Side-chain replacements in a nanobody against a RelE/ParE family toxin

The starting design is a nanobody modelled against a bacterial RelE/ParE family toxin from a type II toxin-antitoxin system. It sits across the target's N-terminal strand and C-terminal tail. All structures and binding outcomes here come from computation, not measurement.

Target sequence: MNYTIEYYSEEVRLEVDQLPMGMRVRYQHLVERMEIYGSNLGEPHTSPFGDGLFELRIKGSDGIARVFYCTLTGKRIVMLHSFIKKTQKTPSAERKKAETRMKEVKHGW

Starting design: QVQLVESGGGLVQAGGSLRLSCAASGFTSSSHTMAWFRRAPGKEREFVAAIIGSGGRTYYTDSVKGRFTISRDHAKNTVSLQMNSLRPEDTAVYYCAALPNIVRSRSEERYKYWGQGTRVTVSA

This is the structural model for those sequences.
Amino acid sequence: MNYTIEYYSEEVRLEVDQLPMGMRVRYQHLVERMEIYGSNLGEPHTSPFGDGLFELRIKGSDGIARVFYCTLTGKRIVMLHSFIKKTQKTPSAERKKAETRMKEVKHGW
Amino acid sequence: QVQLVESGGGLVQAGGSLRLSCAASGFTSSSHTMAWFRRAPGKEREFVAAIIGSGGRTYYTDSVKGRFTISRDHAKNTVSLQMNSLRPEDTAVYYCAALPNIVRSRSEERYKYWGQGTRVTVSA
């Protein structure tokens, strides 16, 4: 049974849909691999942050698209937050937003 | 302009069944939590059931588990609550609510959109 990709909100889905076309195609290929192999595709594509939080990186001419996601039970992968930066470092505010959303989807009550 | 419109309320005898429907417009529910809440006379509004995200995971308050079933029709963008084995204590105004993310929550303050409610009366 394959992994299922879900989005935290419609806003997150739209953020990903609005990536530049080259990045969007690469994103789709990586998602297809995640559906088969799970959340950890390995460097340089994915980077684990602990507690099931991951970052997907898609290199393009406009910088690097970064999509934070987490794993849930039942082979579910949830896309939490995306952004594009020209630098390799993830700003702490972007990581914090993703961590907050991860806690919400894991502990929702 | 999100709208939620409930229907299907009415009078039913204890032990009977009723199906509530919630028509949603202005969004697609695949990245939303859709829920039913109810308010009995003289009481605060309480969580009943939720259906979450595109996968359709469901959650119920204990008093309705096994009797009520929440479901969703993606083509019609509707959420339904099938209520079986109804009891007089199920008498309430039932509200459809939407939360624009996939966080499960029974706290009414987390829900952004609300219908006007549909009345269910269960007679002894």
């Amino acid at each position: 049974m394959n992994y299922t990709i879900e989005y935290y909100s419609e806003e997150v889905r739209l953020e990903v849909d609005q990536l530049p076309m080259g990045m969007r195609v690469r994103y789709q290929h990586l998602v297809e691999r995640m559906e088969i192999y799970g959340s950890n595709l390995g460097e340089p594509h994915t980077s684990p942050f602990g507690d099931g939080l991951f970052e997907l990186r898609i290199k393009g001419s406009d910088g690097i698209a970064r999509v934070f996601y987490c794993t849930l039970t039942g082979k579910r992968i949830v896309m939490l937050h995306s952004f594009i930066k020209k630098t390799q470092k993830t700003p702490s505010a972007e990581r914090k937003k993703a961590e907050t959303r991860m806690k919400e989807v894991k502990h929702g009550w | 302009q999100v709208q939620l419109v409930e229907s299907g309320g009415g009078l039913v005898q204890a032990g009977g069944s009723l199906r509530l429907s919630c028509a949603a417009s202005g969004f697609t529910s695949s990245s939303h939590t859709m829920a039913w809440f109810r308010r009995a006379p003289g009481k605060e509004r309480e969580f009943v059931a939720a259906i979450i995200g595109s996968g359709g995971r469901t959650y119920y308050t204990d008093s309705v588990k096994g009797r009520f079933t929440i479901s969703r029709d993606h083509a019609k963008n509707t959420v339904s609550l099938q209520m079986n084995s109804l009891r007089p204590e199920d008498t309430a105004v039932y509200y459809c609510a939407a939360l624009p993310n996939i966080v499960r929550s029974r706290s009414e303050e987390r829900y952004k959109y609300w219908g006007q409610g549909t009345r269910v009366t269960v007679s002894a």

Numbering is sequential along each chain, with no antibody scheme. In the binder's CDR3, Ile102 forms a backbone-to-backbone hydrogen bond with target Tyr8, which binder Asn101 and Val103 also contact. Binder Phe47, Tyr59, Arg104 and Arg106 gather around target Trp109. Ser31 in CDR1 rests against target Ser9, and Arg57 in CDR2 forms a salt bridge with target Glu6. Every replacement is in the binder, and each design is made from and compared with the working design, the highest ranked so far.

The first design changes Ser30 to Tyr and His32 to Asn, at CDR1 positions with no consistent target contact. It ranks higher and becomes the working design. Neither new residue holds a contact, but binder Thr28 gains a hydrogen bond to target Glu10, suggesting an indirect effect on the loop.

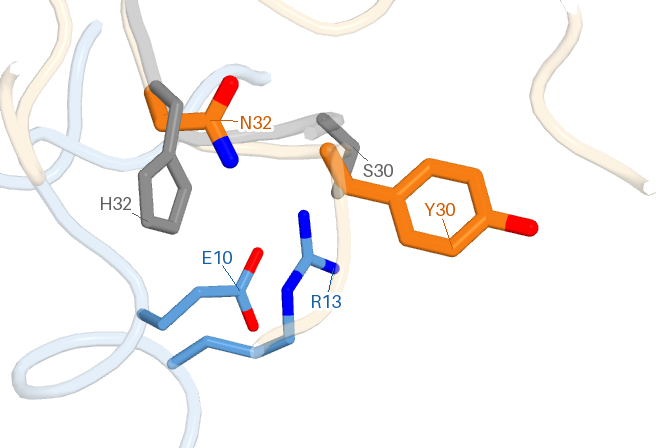
Ser30 to Tyr and His32 to Asn, with old side chains gray, new ones orange, and target Glu10 and Arg13 blue. Here and below, any dashes link polar atoms that lie close in one sampled model; the discussion ignores those that don't recur across predictions.

In CDR2, Arg57 to Met and Tyr59 to Pro replace residues touching target Glu6 and Arg76, and target Trp109, respectively. This is a poorer predicted binder. Both positions lose their contacts, and new hydrogen bonds from binder Ser29 and Ser54 apparently cannot make up for the missing salt bridge and aromatic packing.

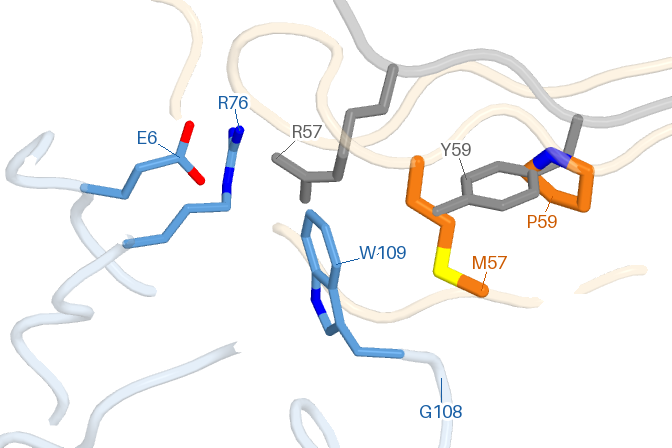
Arg57 to Met and Tyr59 to Pro, with target Glu6, Arg76 and Trp109.

Ser31 to Thr comes with Asn101 to Gly. The serine hydrogen-bonds to the backbone of target Tyr7, and the asparagine to target Tyr8. The predicted loss is large, and the binder cannot be placed reliably. Threonine's extra methyl group may crowd the site, while glycine removes a hydrogen-bonding amide.

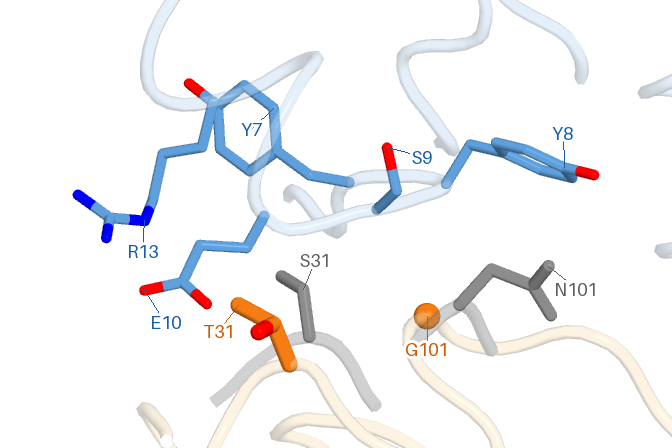
Ser31 to Thr and Asn101 to Gly, with target Tyr7, Tyr8 and Ser9.

Ser31 to Thr is next paired with Ser105 to Gly, at a CDR3 position that grazes target Trp109. The design ranks far lower, again without a dependable complex. The shared threonine is a suspect, although neither design isolates it.

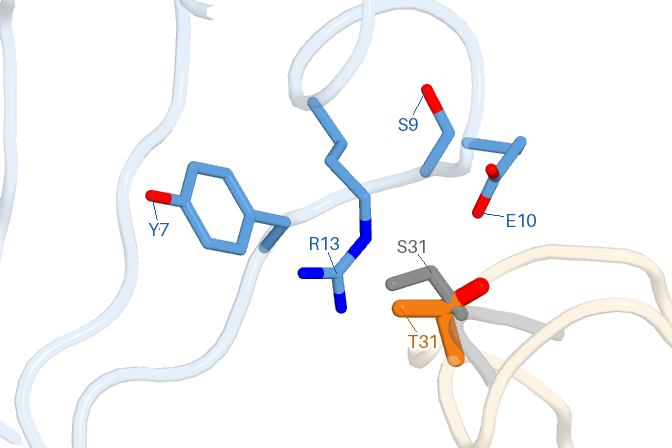
Ser31 to Thr, with target Tyr7, Ser9 and Glu10.

Ser29 to Gly in CDR1 and Gly55 to Leu in CDR2 alter residues that make no lasting contact. The predicted effect is positive, and both are carried forward. Leu55 lies against target Thr4, and Gly29 brushes target Glu10, which now hydrogen-bonds to the backbone of binder Tyr30 instead of to Thr28. Added packing or a more pliable CDR1 could explain the gain, even though binder Asn101 leaves target Ser9.

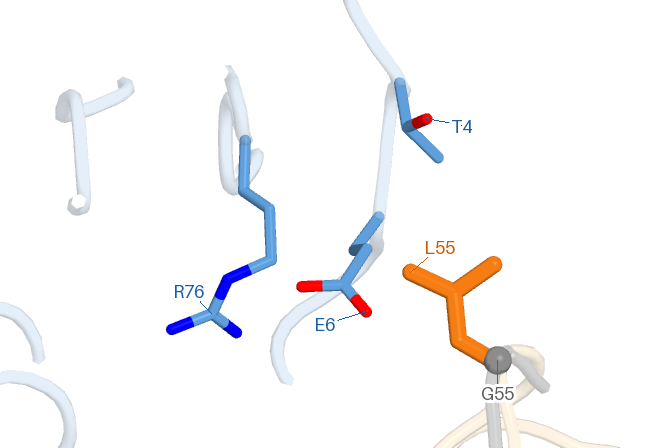
Gly55 to Leu, with target Thr4, Glu6 and Arg76.

Arg57 to Ser and Arg104 to Gly replace the arginine paired with target Glu6 and one lying against target Trp109. The result is a much poorer predicted binder with no trustworthy placement. The short replacements probably cannot reach what the long side chains did.

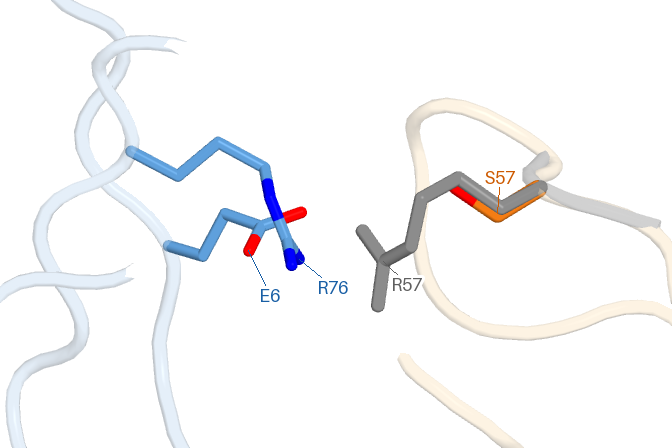
Arg57 to Ser, laid onto the earlier design's pose, with target Glu6 and Arg76.

Leu55 to Tyr and Asn101 to Thr change residues touching target Thr4 and Tyr8, respectively. The ranking is about the same, so the working design stays. Tyr55 adds packing against target Glu6, while Thr101 still meets target Tyr8 but without the hydrogen bond. The effects may cancel, or both may be small.

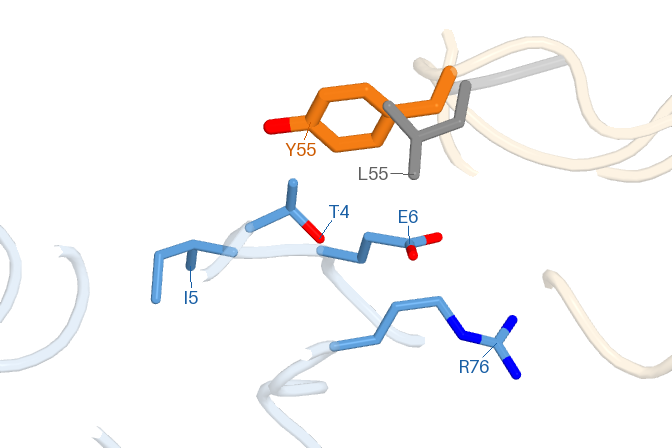
Leu55 to Tyr, with target Thr4, Glu6 and Arg76.

Gly29 to Ser, at the edge of target Glu10, accompanies Ile102 to Tyr, where isoleucine sits against target Tyr8 and Val78. The predicted effect is strongly negative, and no clear binding mode emerges. A long, polar-tipped ring may not fit this hydrophobic spot and could disrupt the backbone pairing.

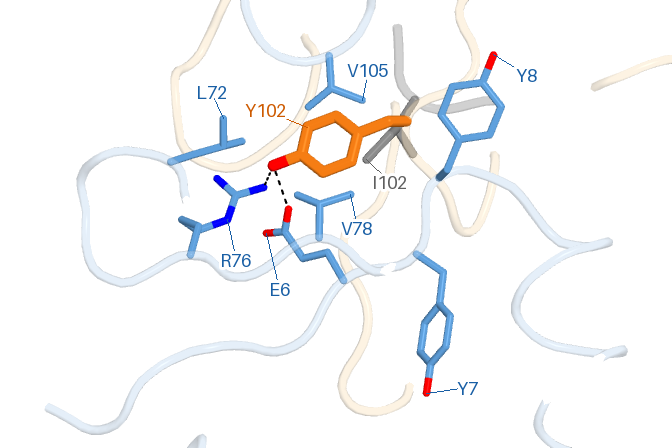
Ile102 to Tyr, with target Tyr8, Val78 and Val105.

Ser31 to Gly is combined with Leu55 to Asn. The serine now engages target Tyr7, Ser9 and Glu10, and the leucine target Thr4. This design ranks far lower. Gly31 only skims the surface, Asn55 just reaches target Glu6, and binder Tyr30 loses its backbone bond to target Glu10. Both loops appear to loosen their hold.

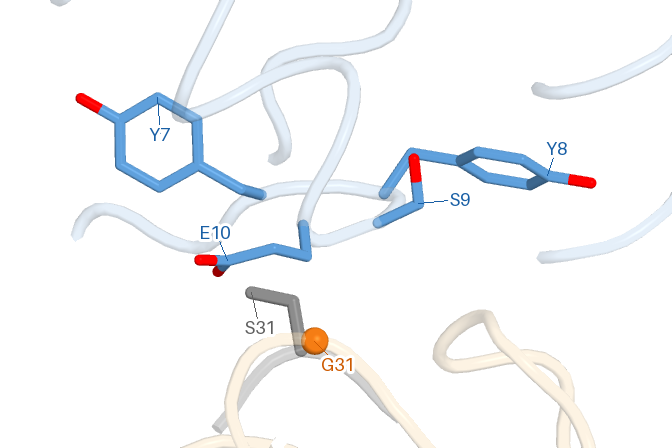
Ser31 to Gly, with target Tyr7, Tyr8, Ser9 and Glu10.

Leu55 to Tyr, beside target Thr4, returns with Arg106 to Leu, beside target Trp109. Predicted binding is essentially unchanged, and neither is kept. Tyr55 again adds target Glu6, and Leu106 maintains the tryptophan contact, suggesting that packing matters more than charge at binder position 106.

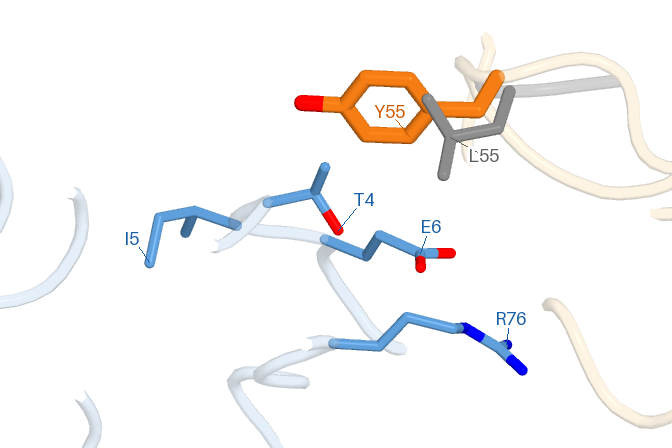
Leu55 to Tyr, with target Thr4, Ile5 and Glu6.

Tyr30 to Lys changes a residue whose backbone bonds to target Glu10, and Ile52 to Val a CDR2 residue without regular target contact. This is a better predicted binder and becomes the working design. Lys30 keeps the bond, Val52 stays off the target, and binder Leu55 gains contact with target Arg76. Lysine may suit the nearby negative charge, or valine may let CDR2 settle, but the contacts do not decide this.

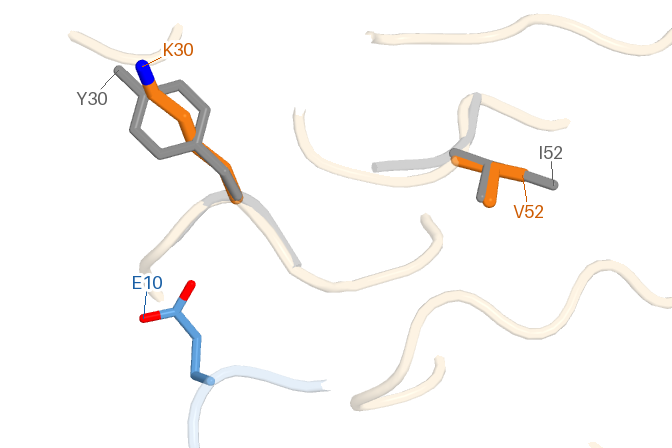
Tyr30 to Lys and Ile52 to Val, with target Glu10.

Asn101 to Gly and Ile102 to Tyr replace CDR3 neighbours that both hydrogen-bond to target Tyr8. The predicted loss is large, leaving the binder's position uncertain. Extra flexibility beside extra bulk plausibly unsettles this segment.

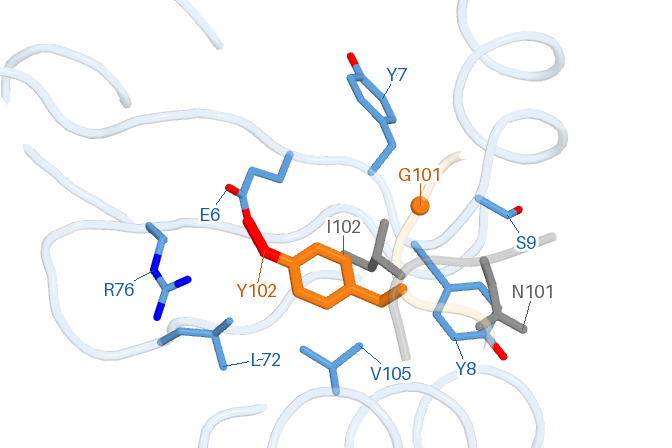
Asn101 to Gly and Ile102 to Tyr, with target Tyr8, Ser9 and Val105.

Arg57 to Gln is joined by Ser105 to Tyr. The arginine now lies against target Arg76, despite their like charges and without its earlier salt bridge, while the serine lightly touches target Trp109. The design ranks much lower. Gln57 scarcely reaches target Arg76, and binder Ser31 loses a hydrogen bond to target Glu10. Tyr105 meets target Trp109 while binder Phe47 and Tyr59 lose it, so the new ring may displace existing packing.

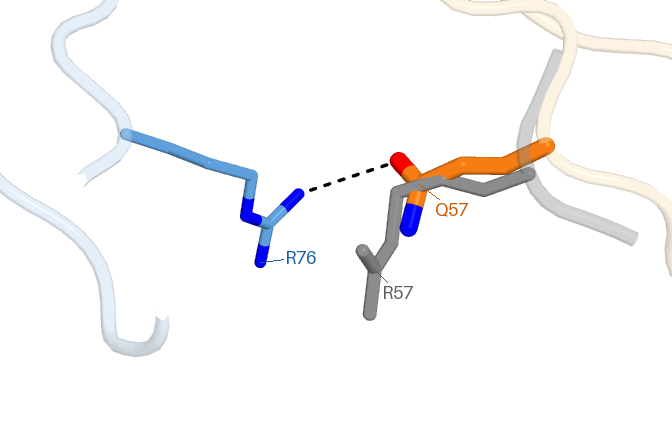
Arg57 to Gln, with target Arg76.

Tyr59 to Met and Arg104 to Leu both alter partners of target Trp109, with the arginine also touching target Gly108. The predicted effect is strongly negative. Both new residues still meet the tryptophan, and binder Arg57 joins them, but binder Phe47 and Arg106 let go, and the Gly108 contact disappears. Hydrophobicity alone seems insufficient without the matching shape.

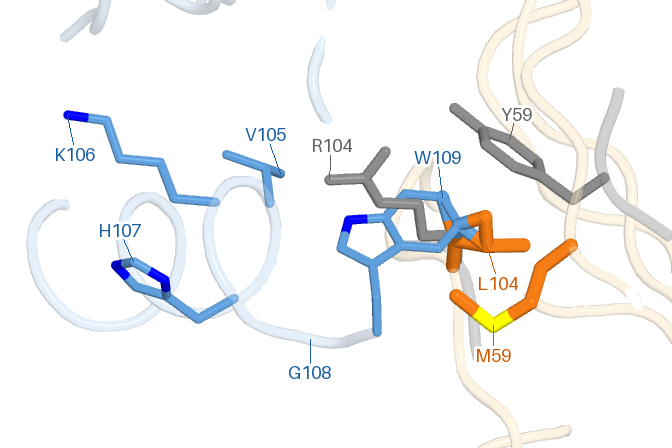
Tyr59 to Met and Arg104 to Leu, with target Gly108 and Trp109.

Val103 to Tyr changes a residue set against target Tyr8 and Glu104, and Ser105 to Leu one at the fringe of target Trp109. This is a far poorer predicted binder, with no reliable arrangement of the chains. The larger side chains may overfill the space available to CDR3.

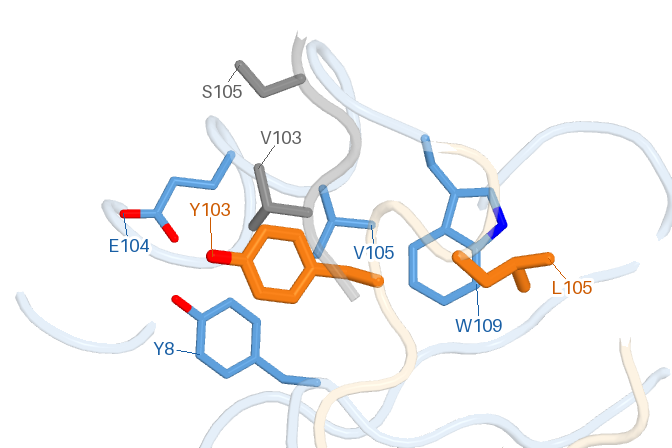
Val103 to Tyr and Ser105 to Leu, with target Tyr8, Glu104 and Trp109.

Ser31 to Thr, against target Tyr7, Ser9 and Glu10, is now tried with Tyr59 to Phe, against target Trp109. A large predicted loss follows. Phe59 keeps its packing, but Thr31, though still bonded to target Glu10, loses target Tyr7, and binder Lys30 loses its backbone bond. This points to crowding by threonine, without excluding a role for the tyrosine hydroxyl.

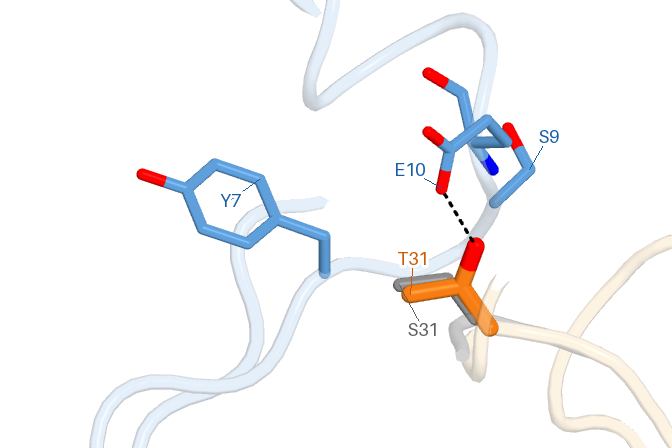
Ser31 to Thr, with target Tyr7, Ser9 and Glu10.

Asn101 to Tyr and Ser105 to Phe put rings where the binder hydrogen-bonds to target Tyr8 and grazes target Trp109. The design ranks far lower. Both rings make contact, and binder Arg104 gains a salt bridge to target Glu104 and a backbone bond to target Trp109. However, binder position 101 loses its hydrogen bond, and Ser31 loses bonds to target Tyr7 and Glu10. These losses presumably outweigh the additions.

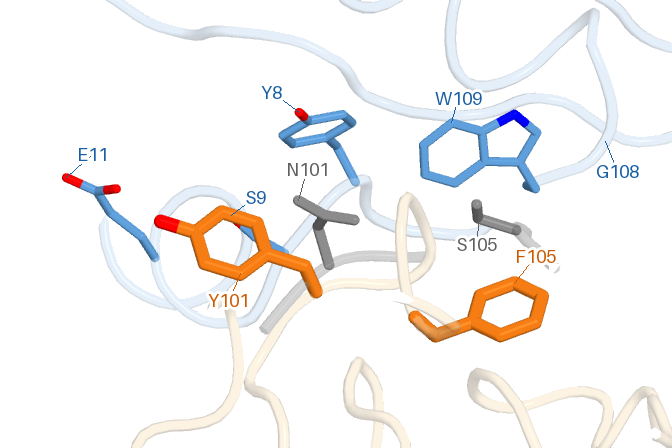
Asn101 to Tyr and Ser105 to Phe, with target Tyr8, Ser9 and Trp109.

Ser31 to Gly and Ser105 to Gly replace the serine bonded to target Tyr7 and Glu10 and the one bordering target Trp109. The predicted loss is large. Gly105 retains a faint contact, whereas Gly31 loses its hydrogen bonds, making position 31 the likelier cause.

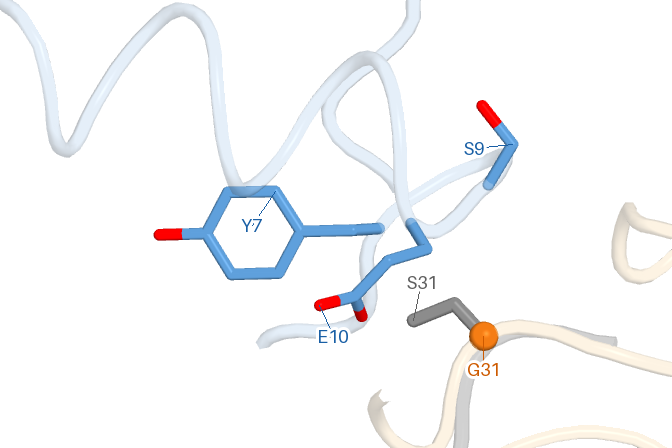
Ser31 to Gly, with target Tyr7, Ser9 and Glu10.

The best design overall carries Ser29 to Gly, Ser30 to Lys, His32 to Asn, Ile52 to Val and Gly55 to Leu. It is a far better predicted binder than the start, with a confidently modelled interface.

Final design: QVQLVESGGGLVQAGGSLRLSCAASGFTGKSNTMAWFRRAPGKEREFVAAIVGSLGRTYYTDSVKGRFTISRDHAKNTVSLQMNSLRPEDTAVYYCAALPNIVRSRSEERYKYWGQGTRVTVSA

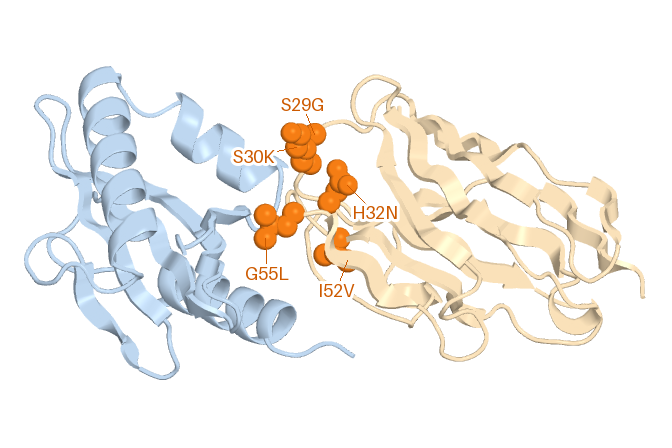
The whole final complex, with the target pale blue, the binder pale orange, and side chains that differ from the start as orange spheres.

The predictions favor a binder that grips the target from Tyr7 to Glu10 while surrounding target Trp109. For the first patch, they favor serine's small hydroxyl-bearing side chain at binder position 31, a compact polar residue such as Asn at 101, and branched hydrophobic Ile102 and Val103. For the tryptophan, they favor binder Phe47, Tyr59 and the long Arg104, with Ser at 105 and either Arg or Leu at 106. Near target Thr4, Glu6 and Arg76, they favor Leu or Tyr at binder position 55 and Arg at 57.

Because replacements come in pairs, these individual preferences remain inferences. The predicted gains arise at the rim of the interface, with the central residues preserved. The predictions disfavor Thr or Gly at binder position 31, added bulk at 101, 102, 103 or 105, glycine at the tested CDR3 positions, and shorter side chains at 57 or 104.